Substitutions in a Minibinder against a Saccharospirillum YqcC-like Protein

A lone tryptophan lay among the prolines, tyrosines and basic side chains of the site studied on a YqcC-like domain-containing protein from Saccharospirillum. Its partner was a helical minibinder of 94 residues. All structures and binding outcomes described here were computed, not measured.

Target sequence: MAQIATLLDNLEAELRRLNLWSDVPPSTEALASTAPFAVDTLSLPQWLQWIYIQRLRALLDAGKPLPNGALVKPYADQYFDQQNDLPAHQLLHIIDRIDGELGRPDQHQ

Starting binder sequence: SFYLAFAYAYWVEFQLDLYEYYNENNDDLYEYFVNLSSEDEEILIELFSEYFEKYGFNGTYEDTVELLEEIAEKLGMSDEDLDKLIEFARYRYQ

The predicted pose of the binder on its target:
């Protein structure tokens, strides 16, 4: 729990360092997209900022169990592979660490 | 494959969306899915992957209801829990 909160802080810091963090939120309509990851209205960095980080922090603050068994890293790899001149290796490393914390420790990595 | 990787990532969004919807109404569906066995989780991931392979990102409400019905059948969910999932889908597509 403290580990995941630190990793979310690191993810935010890396998004900021890469100039992928924005102070202007997407519209309510963009955030309400029914497409997976709001792919029709949000970039992956926007989804990470306004959905992934925000919702995981809200769960931590509420003392609720975190999502389990999900892997964002493989999708993020494919997304950033298409982004020329963006050095995403540290960003992807942090995502991989978060995936590890959200995995089931006694079942599979 | 792209759709399998996407399904794994969608699984986290599905759980986050359930919490957002049911936080004020009924928390038991979020905790149900968070606590799935590895075997049931694999079933879900496969169903998500097949759904995205068939429909891409353009599934309709009716396509989503069919997916939820198949999930409920495969996981042995009650009719009451399936109704909750369909109400969640209706909210998303309103």

Each candidate was built from and compared with the parent, the best design at that point. Substituted residues belong to the binder, and their contact partners to the target.

1. E31I+V34F altered two residues of binder helix 2 that rested against target Pro65. Predicted affinity fell. Phe34 spread across Pro65, Leu66 and Pro67, but Ile31 made no lasting contact, and binder Tyr30 lost its packing on Leu59 and its hydrogen bond to the Pro65 backbone. The pair may have displaced this neighboring tyrosine.

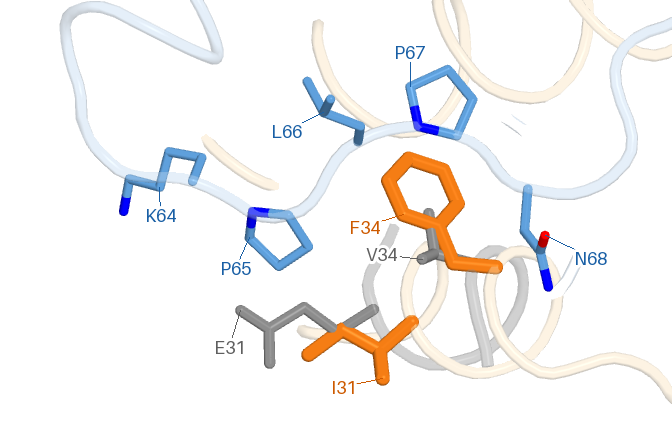
E31I+V34F beside target Lys64 to Asn68, with old side chains gray, new ones orange and target residues blue. Dashes in these pictures mark polar contacts in a single prediction; the description keeps to bonds found in a majority of the models.

2. D17S replaced a helix 1 aspartate that formed a salt bridge with target Arg55. Versus the parent, this variant was predicted to be the weaker binder. Ser17 still hydrogen-bonded to Arg55, but a neutral hydroxyl probably could not replace the attraction between opposite charges.

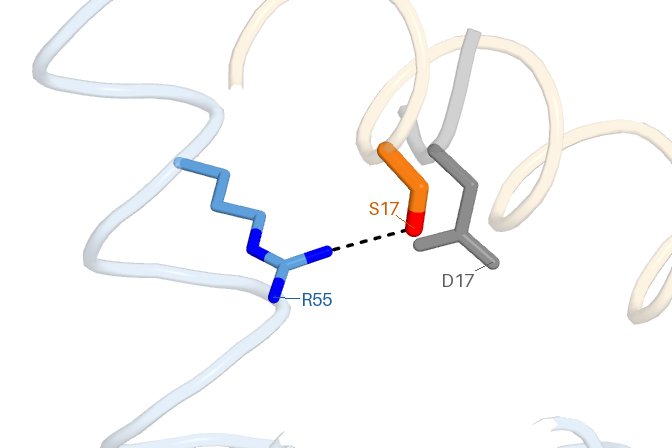
D17S beside target Arg55.

3. E41R reversed the charge of a helix 3 glutamate paired with target Arg104. The computed verdict was improved binding, and the candidate became the parent. Arg41 lay against Gly69, while binder Tyr8 gained target Pro105 and binder Val12 exchanged Pro67 for Tyr52 and Val72. This rearranged packing may have outweighed the lost salt bridge.

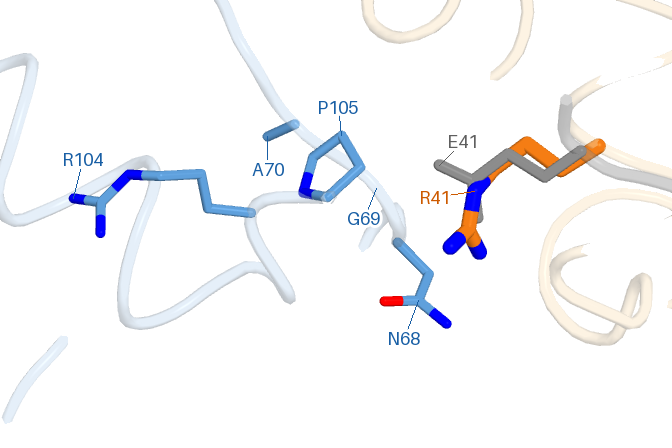
E41R with target Asn68, Gly69, Ala70, Arg104 and Pro105.

4. F57L changed a loop phenylalanine that touched target Pro36 and Val39. It seemed inconsequential for predicted binding and was not kept. Leu57 retained only Pro36, suggesting that the ring's reach to Val39 added little.

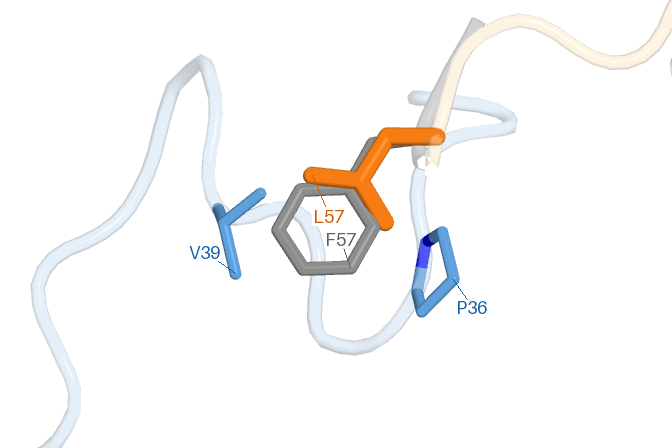
F57L beside target Pro36 and Val39.

5. N25E+R92K changed a loop asparagine with no stable target contact and a helix 5 arginine that touched Thr34 and hydrogen-bonded to the Ser33 backbone. Predicted affinity stayed about level, and the parent was retained. Glu25 remained unengaged and Lys92 only grazed Thr34. A salt bridge gained between binder Asp27 and target Lys64 may have balanced the loss.

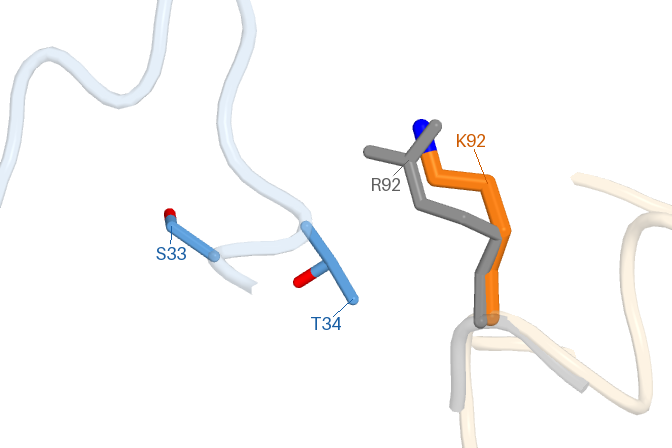
R92K beside target Ser33 and Thr34.

6. Q15M replaced a helix 1 glutamine that lay on target Pro67 and hydrogen-bonded to the Asn68 backbone. Against the parent, it was modelled as the weaker binder. Met15 kept Pro67 but lost the hydrogen bond, and binder Ala9 and Val12 each shed a contact. Glutamine's particular shape and polarity probably helped seat the helix.

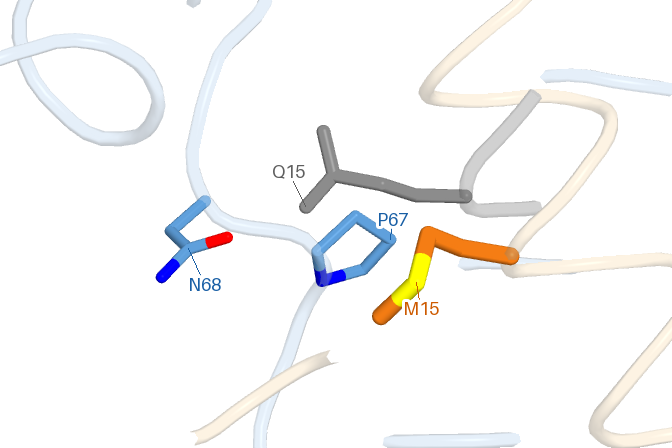
Q15M beside target Pro67 and Asn68.

7. R92K, now alone, replaced the arginine that engaged target Ser33 and Thr34. The predicted verdict was improved binding, and the substitution was carried forward. Lys92 merely brushed Ala32, Ser33 and Thr34, so the contacts did not explain the gain. Comparison with candidate 5 suggested that N25E had offset the benefit.

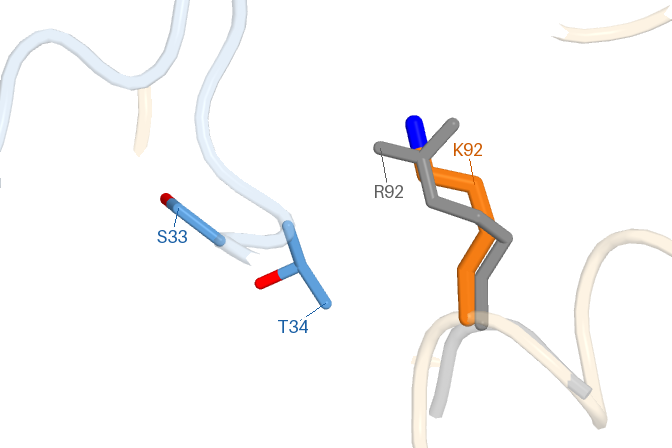
R92K with target Ser33 and Thr34.

8. E13F replaced a helix 1 glutamate that packed against target Phe37 and Trp47, hydrogen-bonding to the backbone of the first and the side chain of the second. It appeared unfavorable to modelled binding. Phe13 touched only Trp47, and binder Glu20 lost its salt bridge to Arg55. Although aromatic, this patch offered hydrogen-bond donors, which a carboxylate presumably satisfied better than a ring.

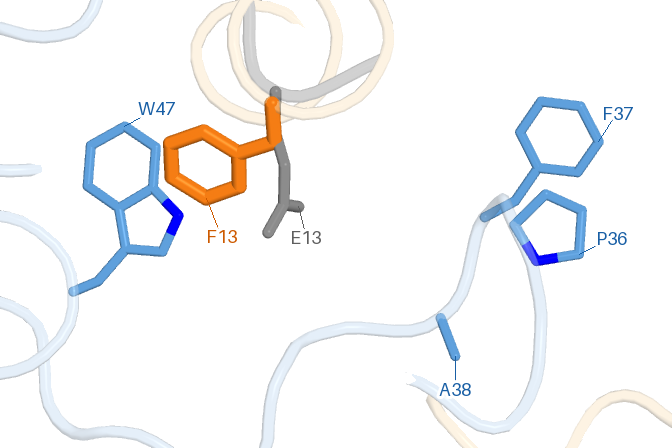
E13F with target Pro36, Phe37, Ala38 and Trp47.

9. A9E enlarged a helix 1 alanine that sat against target Phe37 and Tyr75. Predicted affinity went down. Glu9 reached Pro36, Phe37 and Trp47, while binder Glu13 lost its hydrogen bond to Trp47. A second carboxylate one helical turn away may have crowded and repelled the first.

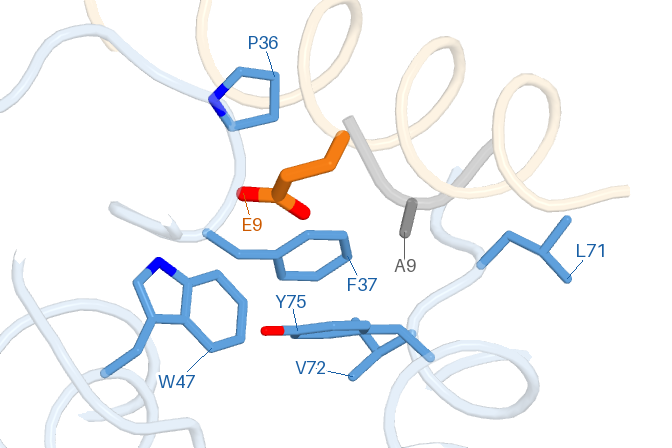
A9E among target Pro36, Phe37, Trp47, Leu71, Val72 and Tyr75.

10. Y30F+F52L altered a helix 2 tyrosine, which touched target Leu59 and Pro65 and hydrogen-bonded to the Pro65 backbone, and a helix 3 phenylalanine resting on Pro36. Versus the parent, the variant was predicted to be a far weaker binder. Phe30 kept its packing without the hydrogen bond, Leu52 scarcely reached Pro36, and binder Phe6 also lost that proline. Either the missing hydroxyl or the uncovered proline could have been responsible, or both.

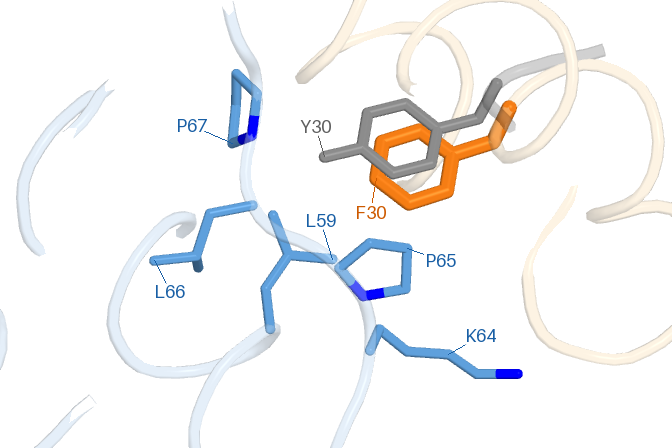
Y30F with target Leu59 and Lys64 to Pro67.

11. L16E put a charge in place of a helix 1 leucine lying among target Tyr52, Arg55 and Pro67. The computed verdict was greatly reduced binding. Glu16 formed a salt bridge with Arg55 and kept Pro67, but lost Tyr52. The new ion pair probably could not repay the cost of stripping water from a carboxylate in a largely nonpolar pocket.

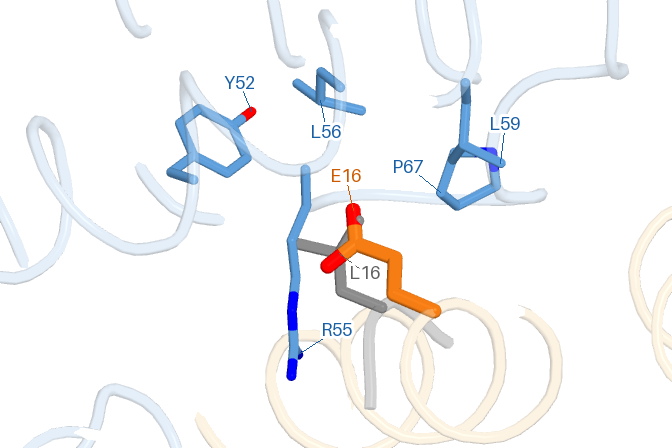
L16E among target Tyr52, Arg55, Leu56, Leu59 and Pro67.

12. Q15K exchanged the glutamine on target Pro67 and the Asn68 backbone for lysine. It seemed strongly unfavorable to predicted binding. Lys15 kept both contacts and added a hydrogen bond to Asn68, so local contacts did not account for the result. Binder Ala9, Val12 and Leu16 lost target Tyr75, Val72 and Tyr52, respectively, hinting that the longer, charged side chain shifted the helix.

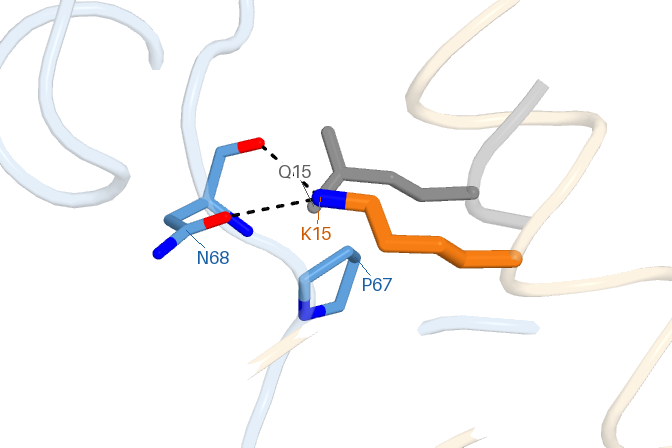
Q15K beside target Pro67 and Asn68.

13. L16V+Y19V shortened two helix 1 residues, the leucine on target Tyr52, Arg55 and Pro67 and a tyrosine on Leu59 and Lys64. Predicted affinity dropped sharply. Val16 held only Arg55, and Val19 only Leu59. Short, branched valines probably underfilled this surface and suited the helix less well, although their separate effects were not resolved.

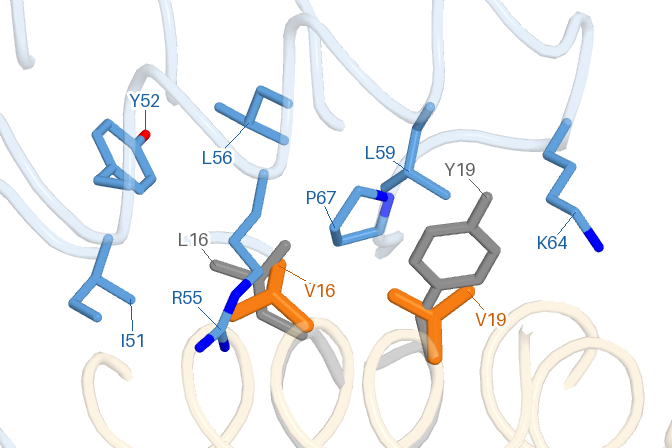
L16V+Y19V with target residues including Tyr52, Arg55, Leu59, Lys64 and Pro67.

14. W11Y+E20L changed a helix 1 tryptophan, which touched target Gly69 and hydrogen-bonded to the Asn68 backbone, and a glutamate that lay against Arg55 in a salt bridge. Relative to the parent, the variant was expected to bind more weakly. Tyr11 preserved the tryptophan's contacts and added packing on Asn68, whereas Leu20 hardly met Arg55. The lost charge pair was the likelier cause, though it was not tested alone.

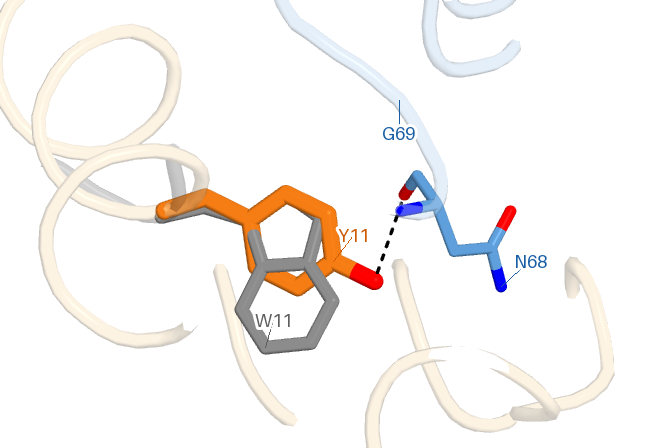
W11Y beside target Asn68 and Gly69.

15. Y19R replaced the helix 1 tyrosine resting on target Leu59 and Lys64. The modelled verdict was essentially unchanged binding, and the parent stood. Arg19 kept only Leu59, suggesting that its long aliphatic stem could stand in for the ring.

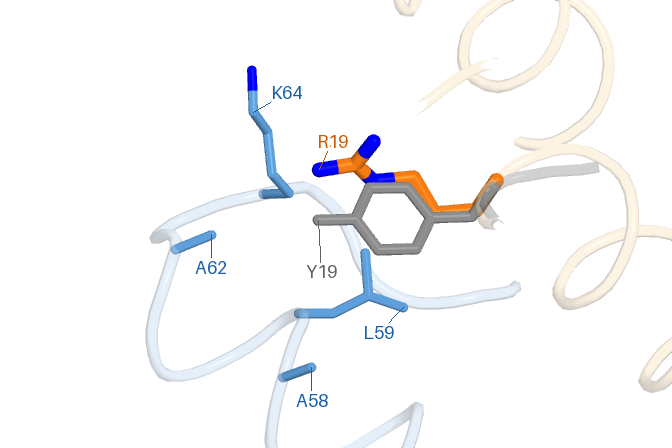
Y19R with target Ala58, Leu59, Ala62 and Lys64.

16. Q15V placed valine where glutamine met target Pro67 and the Asn68 backbone. It appeared highly unfavorable to computed binding. Val15 touched Pro67 without a hydrogen bond, and neighboring binder Leu16 lost Tyr52 and Pro67. All three replacements of Gln15 thus disturbed packing along helix 1, implying that both the reach and the neutral amide of glutamine mattered.

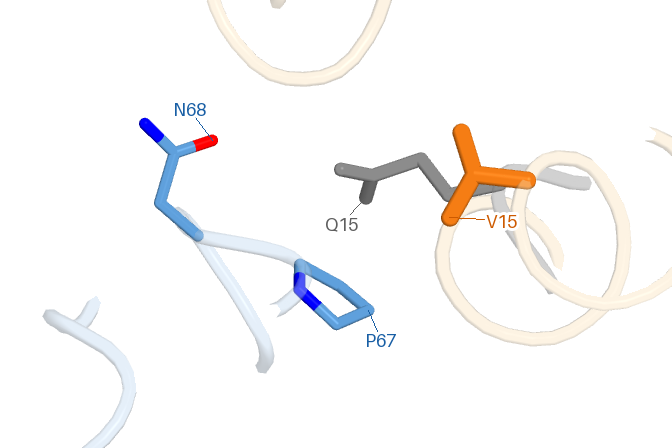
Q15V beside target Pro67 and Asn68.

17. V34M lengthened a helix 2 valine that, in this parent, only skimmed target Pro65 to Asn68. Predicted affinity declined. Met34 packed along that whole stretch and hydrogen-bonded to Asn68 through its own backbone, while binder Glu31 lost Pro65. The richer contacts did not explain the decline, although bulk here may have strained the fit, as phenylalanine might have in candidate 1.

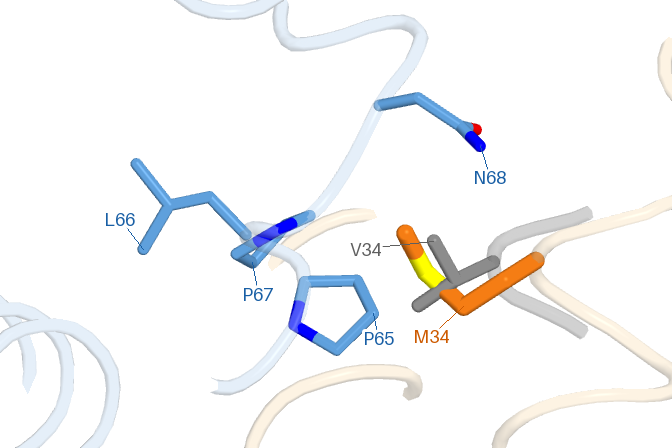
V34M beside target Pro65, Leu66, Pro67 and Asn68.

18. W11S+F57T replaced the tryptophan on target Asn68 and Gly69 and the loop phenylalanine on Pro36 and Val39. Versus the parent, the variant was predicted to be the stronger binder, and both substitutions were kept. Ser11 had no persistent contact, and Thr57 retained both partners. Binder Arg41 now packed against Asn68 and hydrogen-bonded to its backbone, and binder Tyr10 gained Phe37. Arg41 may have taken over the tryptophan's role, but neither substitution could be credited alone.

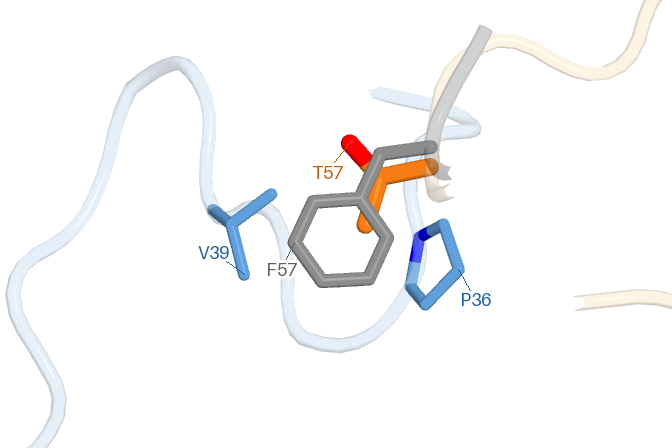
F57T beside target Pro36 and Val39.

The best design overall was candidate 18, which carried W11S+E41R+F57T+R92K. It was predicted to bind far better than the starting binder, with a confidently modelled interface.

Final binder sequence: SFYLAFAYAYSVEFQLDLYEYYNENNDDLYEYFVNLSSEDREILIELFSEYFEKYGTNGTYEDTVELLEEIAEKLGMSDEDLDKLIEFARYKYQ

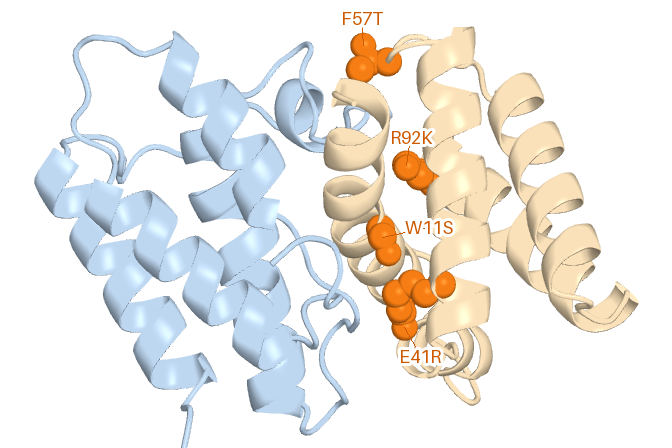
The whole final complex, with the target pale blue, the binder pale orange and side chains that differ from the start as orange spheres.

Taken together, the predictions favored an interface carried by binder helix 1. They preferred a small Ala9 against target Phe37 and Tyr75, Glu13 accepting hydrogen bonds from Trp47 and the Phe37 backbone, Gln15 at the Asn68 backbone, and a nonpolar Leu16 between Tyr52 and Pro67. Acidic side chains at binder position 17, and probably 20, suited target Arg55. Binder Tyr30 and Phe52, tested only together, appeared to support the interface at target Pro65 and Pro36.

At the binder's periphery, the predictions favored Arg41 and Lys92, tolerated arginine at position 19, and preferred small polar residues at 11 and 57 as a pair. They argued against acidic residues at 9 or 16, a ring at 13, any tested replacement of Gln15, and extra bulk at 34. An added salt bridge or hydrogen bond did not reliably raise predicted affinity when the surrounding packing was disturbed.